Mutations in a nanobody designed against a Strongyloidea Janus/Ocnus family protein

The target was a Janus/Ocnus family protein from Strongyloidea, possibly a single domain of it: MPLADVPDVDIDPSGTFKYILIKCTDNSTKEEKHIVRGYYKCHFHADVLKVAREAVGSAFKLKCVGGGRIKHDNAAKDILVYGYSQV

The starting nanobody, numbered sequentially and not by an antibody scheme: QVQLVESGGSLVQPGGSLRLSCAASGRTDSILAMGWFRQAPGKEREFVAAILARVSLANYADSAKGRFTLSRDNTKNTVYLQMNSLKPDDTAVYYCAASDLFILRTSESLYAYWGQGTQVTVSS

Co-folded model of the target and the binder:
Amino acid sequence: MPLADVPDVDIDPSGTFKYILIKCTDNSTKEEKHIVRGYYKCHFHADVLKVAREAVGSAFKLKCVGGGRIKHDNAAKDILVYGYSQV
Amino acid sequence: QVQLVESGGSLVQPGGSLRLSCAASGRTDSILAMGWFRQAPGKEREFVAAILARVSLANYADSAKGRFTLSRDNTKNTVYLQMNSLKPDDTAVYYCAASDLFILRTSESLYAYWGQGTQVTVSS
Repeated sequence: MPLADVPDVDIDPSGTFKYILIKCTDNSTKEEKHIVRGYYKCHFHADVLKVAREAVGSAFKLKCVGGGRIKHDNAAKDILVYGYSQV
Repeated sequence: QVQLVESGGSLVQPGGSLRLSCAASGRTDSILAMGWFRQAPGKEREFVAAILARVSLANYADSAKGRFTLSRDNTKNTVYLQMNSLKPDDTAVYYCAASDLFILRTSESLYAYWGQGTQVTVSS
């Protein structure tokens, strides 16, 4: 899977939950981009990172570089991002 | 520090389209969000749209949803506002704004850097 096929954003469709900002590096090409992941049922950054690693596979190195909170209402097409802290 | 330069403002007919650009220069590594505000004559400046740095996650004011699309060139510190189905009510000076906070919030006080504005006029 090329880096371009890794989704930039994968967050749950509604709720208020923690998110992380991840530096995603392709191990073979060394290309990198930032991606956002956030899941309502994940209570810690490490849980979110584990889910993300399972989803993208071992071809990519994922490093959490920060996190915060998202309030997402996909039905209203409304999203707030706040409380960011770098790692 | 950071300089923002807007371009693309013009006179257009109702129903028309226009693309605004905002180029950031200087210490652009400090920019974590970019967006657009607008100010019509006699009104307060209002939020239009904002997008996070490094990822394509954006928020839109209700007046912009479905008609305006904010995008960012991932290799540049440039944002674009594609405005479709323009109405006379969209007539305003459009300001590019940038924040050193990773936010998608509507308060102008959260945006530290501002351009000089570009005039958009929608009239028949």

All structures and outcomes described here were predicted by computer, and none was measured.

The first round introduced F102L in the binder's CDR3, where the phenylalanine lay against target residues Y19, L21, V81 and Y84. Engineered into the starting design, the mutation was predicted to loosen binding. The variant could not be placed reliably on the target, so it offered no contacts to compare. Leucine is hydrophobic too, but it probably covered this patch less well than a broad, flat ring.

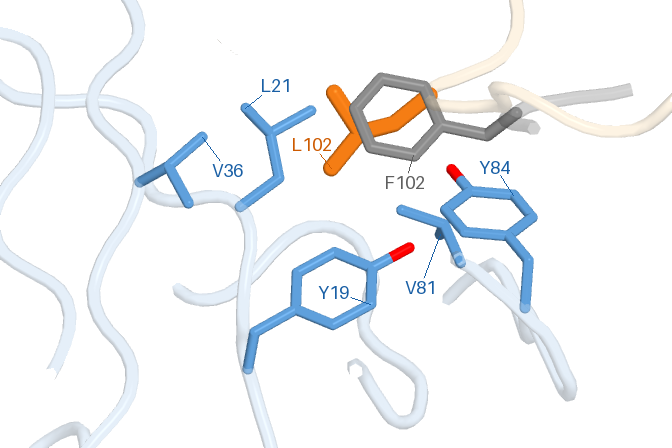
F102L with target residues Y19, L21, V36, V81 and Y84, showing the old side chain in gray, the new one in orange and the target in blue. Only one of the repeated predictions is pictured each time, with dashes for its possible hydrogen bonds; the text counts only contacts that most of the models share.

Round two tested N59K in CDR2, where the asparagine touched target I79 and hydrogen-bonded to its backbone. Placed in the starting design, the mutation appeared highly favorable to predicted binding, and the variant became the parent sequence for further work. K59 kept both interactions and added a salt bridge to target D78. Elsewhere, binder L57 reached target I11, and binder K65 formed a hydrogen bond to the backbone of target K77. The likely benefit was a long, positive side chain pairing with an acid while preserving the existing contacts.

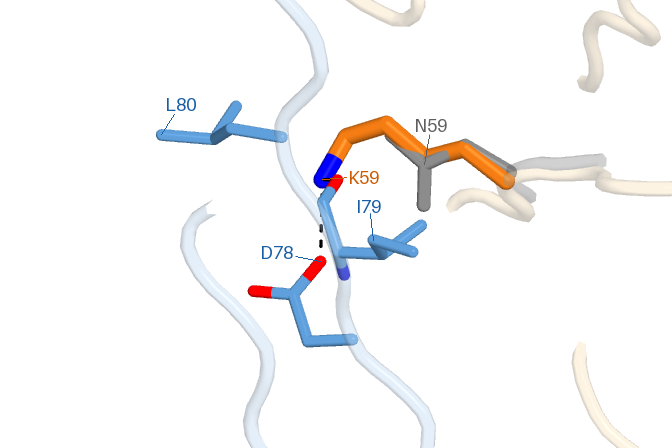
N59K with target residues D78, I79 and L80.

Next came L57F, at a CDR2 leucine that nestled among target V9, I11 and I79. Relative to the parent sequence, it made the nanobody a much poorer binder in the prediction and was dropped. No dependable model of the complex emerged. A rigid aromatic ring may have been too bulky for this cluster of aliphatic side chains.

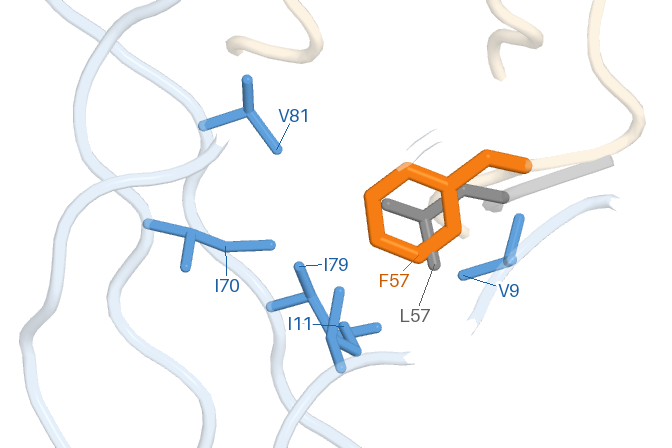
L57F with target residues V9, I11, I70, I79 and V81.

Round four tried K59Y, replacing the binder lysine that paired with target D78 and engaged both the side chain and backbone of I79. Incorporating it was expected to reduce affinity sharply, so K59 stayed. The variant's position on the target was uncertain. Tyrosine cannot form the salt bridge, and its ring may also have fitted badly where the slimmer asparagine and lysine had been accommodated.

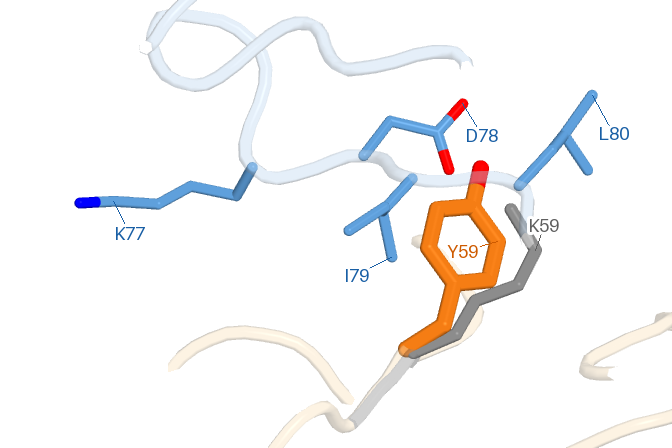
K59Y, laid onto the pose of the parent sequence, with target residues K77, D78, I79 and L80.

In round five the mutation was F102V, at a binder residue then touching target Y19, L21 and Y84. Engineered into the parent sequence, it greatly loosened predicted binding and was set aside. As with leucine, the modelling gave no trustworthy arrangement of the two proteins. Valine is smaller still, which suggested that hydrophobicity without enough size or aromatic surface was insufficient here.

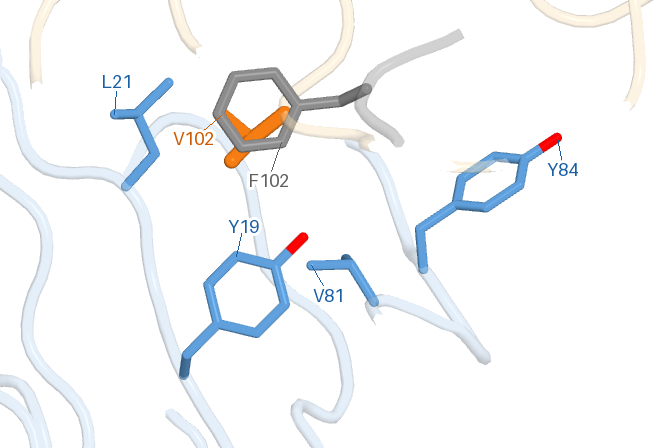
F102V with target residues Y19, L21, V81 and Y84.

Round six made I103E in CDR3, where the isoleucine only grazed target V81 and Y82. The mutation seemed favorable to computed binding and joined N59K in the parent sequence. E103 rested against V81, Y82 and Y84 and hydrogen-bonded to the backbone of target G83 and Y84. Around it, binder L32 met target Y84, V55 traded target I35 for V9, F102 gained a backbone hydrogen bond to target Y19, and L52 left target V81. Glutamate probably suited the site because its methylene groups could lie along the surface while its carboxylate reached backbone amides in the target's loop.

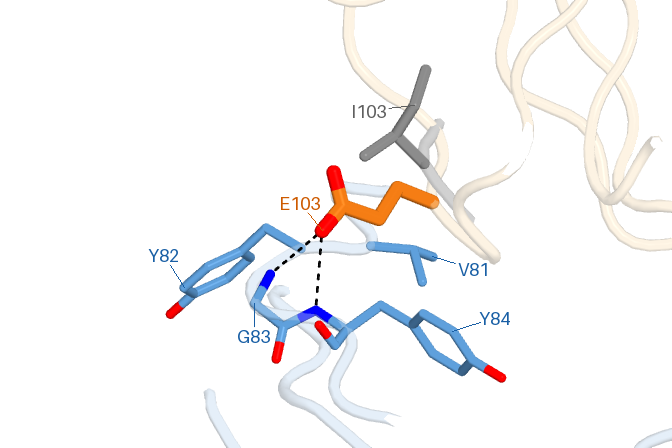
I103E with target residues V81, Y82, G83 and Y84.

The seventh round examined R54F in CDR2, where the arginine leaned on target H34. Relative to the parent sequence, it made the nanobody a better predicted binder, and it was carried forward with N59K and I103E. F54 retained the H34 contact and added target L21, although binder K65 lost a hydrogen bond it had been making to the backbone of target A76. The ring plausibly extended the hydrophobic cover over L21, which binder F102 also touched.

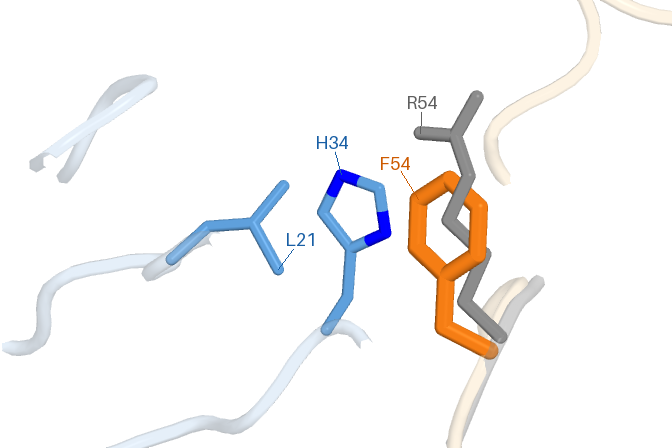
R54F with target residues L21 and H34.

Round eight turned to CDR1 with L32K, changing a leucine that sat against target Y84. Incorporating it was not expected to alter affinity appreciably, and the parent sequence kept L32. The lysine only brushed Y84. Since weakening that contact cost so little, it was probably a peripheral one.

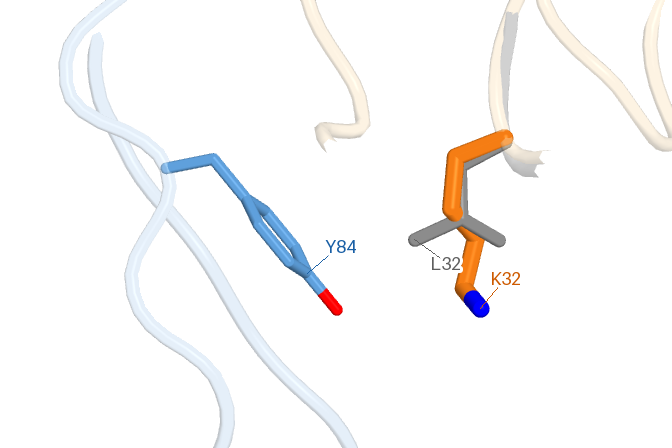
L32K with target residue Y84.

Round nine introduced E103W, at the binder glutamate that touched target V81, Y82 and Y84 and bonded to the backbone of G83 and Y84. Engineered into the parent sequence, the mutation loosened modelled binding severely and was not kept. Tryptophan still lay against Y82 and Y84 but lost V81 and both backbone interactions. New contacts from binder L52 to target V81 and from L57 to target V9 did not compensate. Extra nonpolar surface was apparently no substitute for a well-placed hydrogen-bond acceptor.

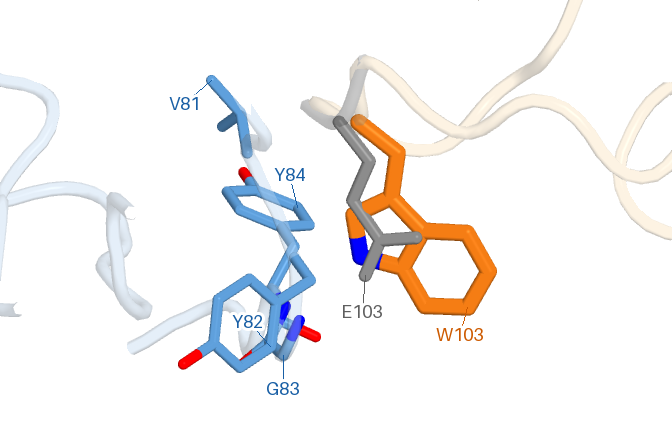
E103W with target residues V81, Y82, G83 and Y84.

The tenth round tested L104Y in CDR3, where the leucine contacted target V81 and shared a backbone-to-backbone hydrogen bond with it. In the parent sequence, this appeared strongly unfavorable to predicted binding, so L104 remained. Y104 preserved both interactions and also reached target I79, while binder K59 stopped lying against I79 and L57 shifted from target I11 to V9. Binder L52 and L101 picked up target V81 and Y84, respectively. The larger ring may have crowded CDR2 at I79, though the contacts alone did not account for so large a loss.

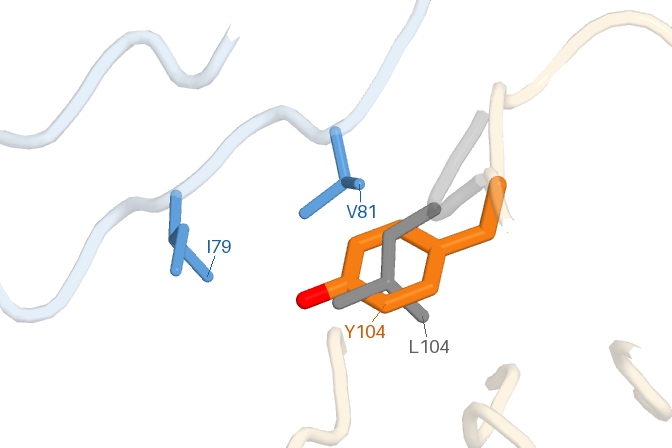
L104Y with target residues I79 and V81.

Round eleven used E103D to shorten the binder side chain that spanned target V81, Y82 and Y84 and bonded to the G83 and Y84 backbone. Relative to the parent sequence, the result was a far poorer binder by prediction, and E103 was retained. Aspartate touched only Y82 and made neither hydrogen bond. Among other shifts, binder L32 left target Y84 and F102 lost its backbone bond to target Y19. The charge was unchanged, so reach was the likely problem: with one methylene fewer, the carboxylate seemed to fall short of the loop.

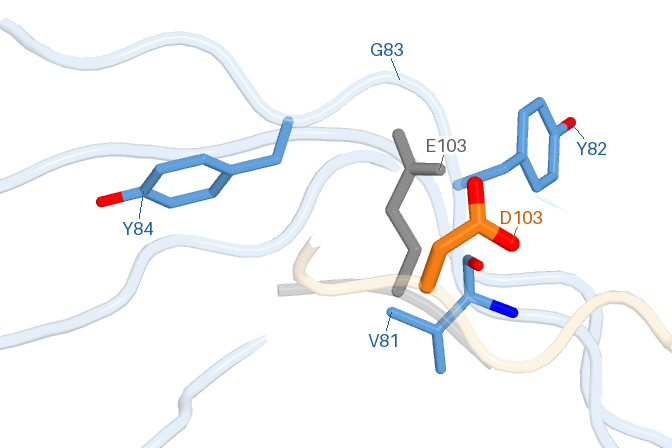
E103D with target residues V81, Y82, G83 and Y84.

Round twelve applied F102D to the binder phenylalanine, which at this stage covered target Y19, L21, V36 and Y84 and made a backbone hydrogen bond with Y19. Incorporating it was expected to reduce affinity greatly, and it was discarded. No credible binding pose was obtained. Aspartate presumably left the hydrophobic patch uncovered while bringing a charge that would be costly to bury.

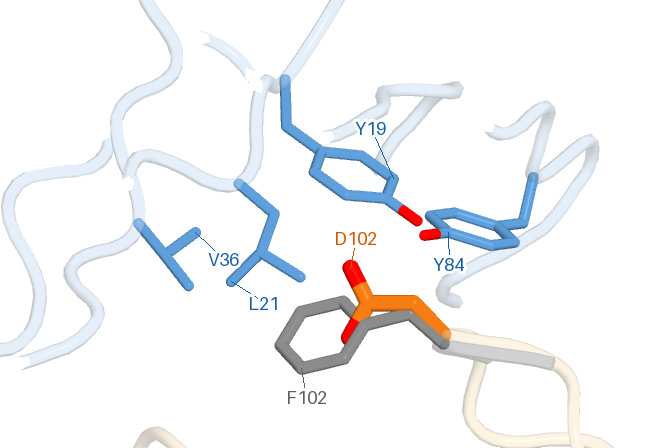
F102D, laid onto the pose of the parent sequence, with target residues Y19, L21, V36 and Y84.

Round thirteen made F102Y at the same binder position, with its contacts to target Y19, L21, V36 and Y84. Engineered into the parent sequence, the mutation preserved predicted binding without clearly improving it, so F102 stayed. Tyrosine reproduced all of those contacts and the backbone hydrogen bond to Y19. Set beside leucine, valine and aspartate, it pointed to the aromatic ring as the feature that mattered, with the hydroxyl merely tolerated.

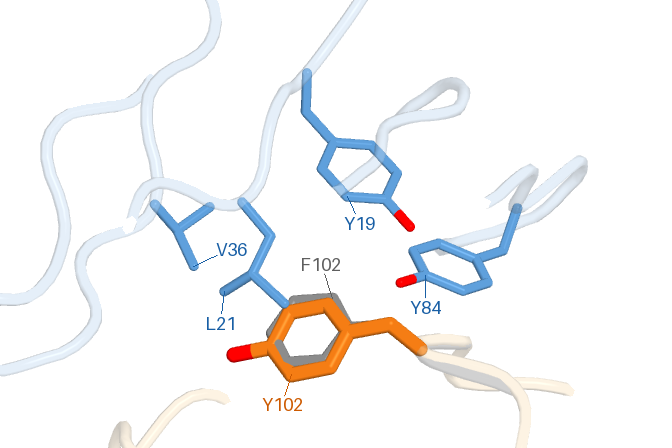
F102Y with target residues Y19, L21, V36 and Y84.

In round fourteen, E103H replaced the binder glutamate that lay along target V81, Y82 and Y84 and bonded to the backbone of G83 and Y84. The mutation seemed very unfavorable to computed binding and was not adopted. Histidine made only glancing contact with V81. Binder F102 lost target V36 and its hydrogen bond to Y19, and L32 lost Y84, although CDR2 gained contacts with target V9, I35 and V81. Polarity alone evidently did not suffice, and glutamate's combination of length and acceptor geometry probably helped seat the neighboring residues too.

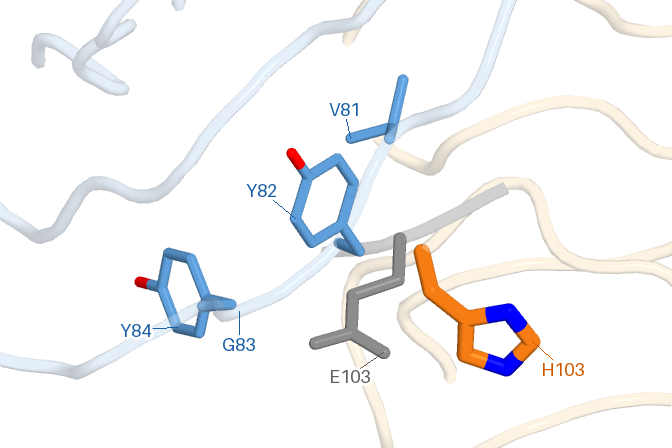
E103H with target residues V81, Y82, G83 and Y84.

Round fifteen tried A58E in CDR2, where the alanine scarcely touched target I79. Relative to the parent sequence, it gave a roughly equivalent predicted binder, and the parent was unchanged. Glutamate likewise only skimmed I79, while binder L57 moved from target I11 to V9 and L101 met target Y84. The new side chain probably pointed toward solvent, with no partner for its charge.

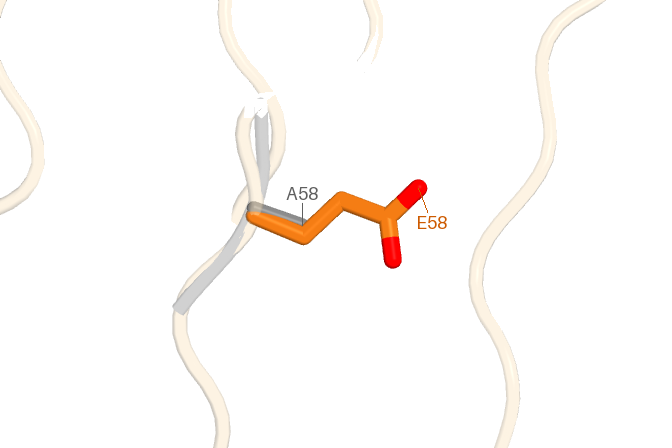
A58E, with no target residue close enough to be drawn.

Round sixteen put a ring at that binder position with A58Y, again starting from alanine's slight contact with target I79. Incorporating it was expected to leave affinity about the same, and it was not carried forward. Tyrosine engaged I79 no more than alanine had. Binder L52, L57 and L101 gained contacts with target V81, V9 and Y84, respectively, but such gains had also accompanied a large predicted loss and seemed to be a poor guide.

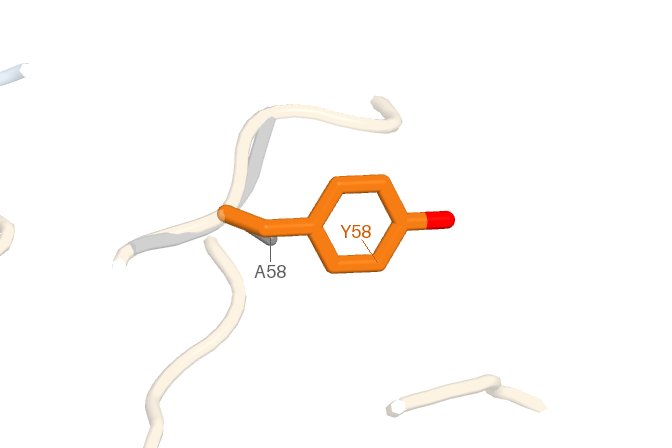
A58Y, with no target residue close enough to be drawn.

Round seventeen tested A58L on the same binder alanine at the fringe of target I79. Engineered into the parent sequence, the mutation left modelled binding essentially intact, and A58 was kept. Leucine also just grazed I79, while binder L57 exchanged target I79 for V9 and L101 touched target Y84. Acidic, aromatic and aliphatic replacements had all behaved alike, suggesting that this side chain faced away from the interface.

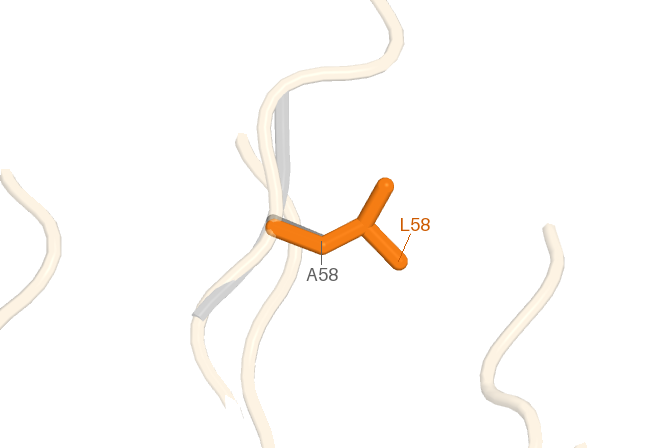
A58L, with no target residue close enough to be drawn.

The best design overall combined N59K, I103E and R54F. It was predicted to bind far better than the starting nanobody, with a confidently modelled interface.

Its sequence was: QVQLVESGGSLVQPGGSLRLSCAASGRTDSILAMGWFRQAPGKEREFVAAILAFVSLAKYADSAKGRFTLSRDNTKNTVYLQMNSLKPDDTAVYYCAASDLFELRTSESLYAYWGQGTQVTVSS

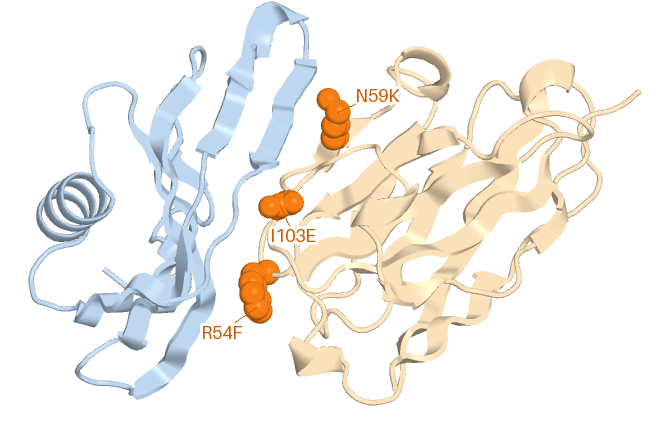
The whole final complex, with the target in pale blue, the binder in pale orange and the side chains that differ from the start as orange spheres.

Taken together, the predictions favored a binder that covered the target's hydrophobic strand surface and made precise polar contacts along the stretch from D78 to Y84. The nonpolar side called for an aromatic ring at binder position 102, either phenylalanine or tyrosine, over target Y19, L21, V36 and Y84, and for phenylalanine over arginine at 54, against target L21 and H34. Leucine was preferred to the aromatic tried at both 57, beside target I11 and I79, and 104, whose backbone paired with target V81. The polar side called for lysine at binder position 59 to meet target D78 and the I79 backbone, and specifically glutamate at 103 to reach the backbone of target G83 and Y84.

Binder V55, on target D8, V9 and V36, and R105, on target L80 and Y82, also lay in the interface but were never varied. Positions 32 and 58 tolerated the changes tried without offering a gain. The predictions argued against smaller nonaromatic residues at 102, rings at 57, 59 or 104, and any replacement at 103 that gave up glutamate's hydrogen bonds, even one as conservative as aspartate.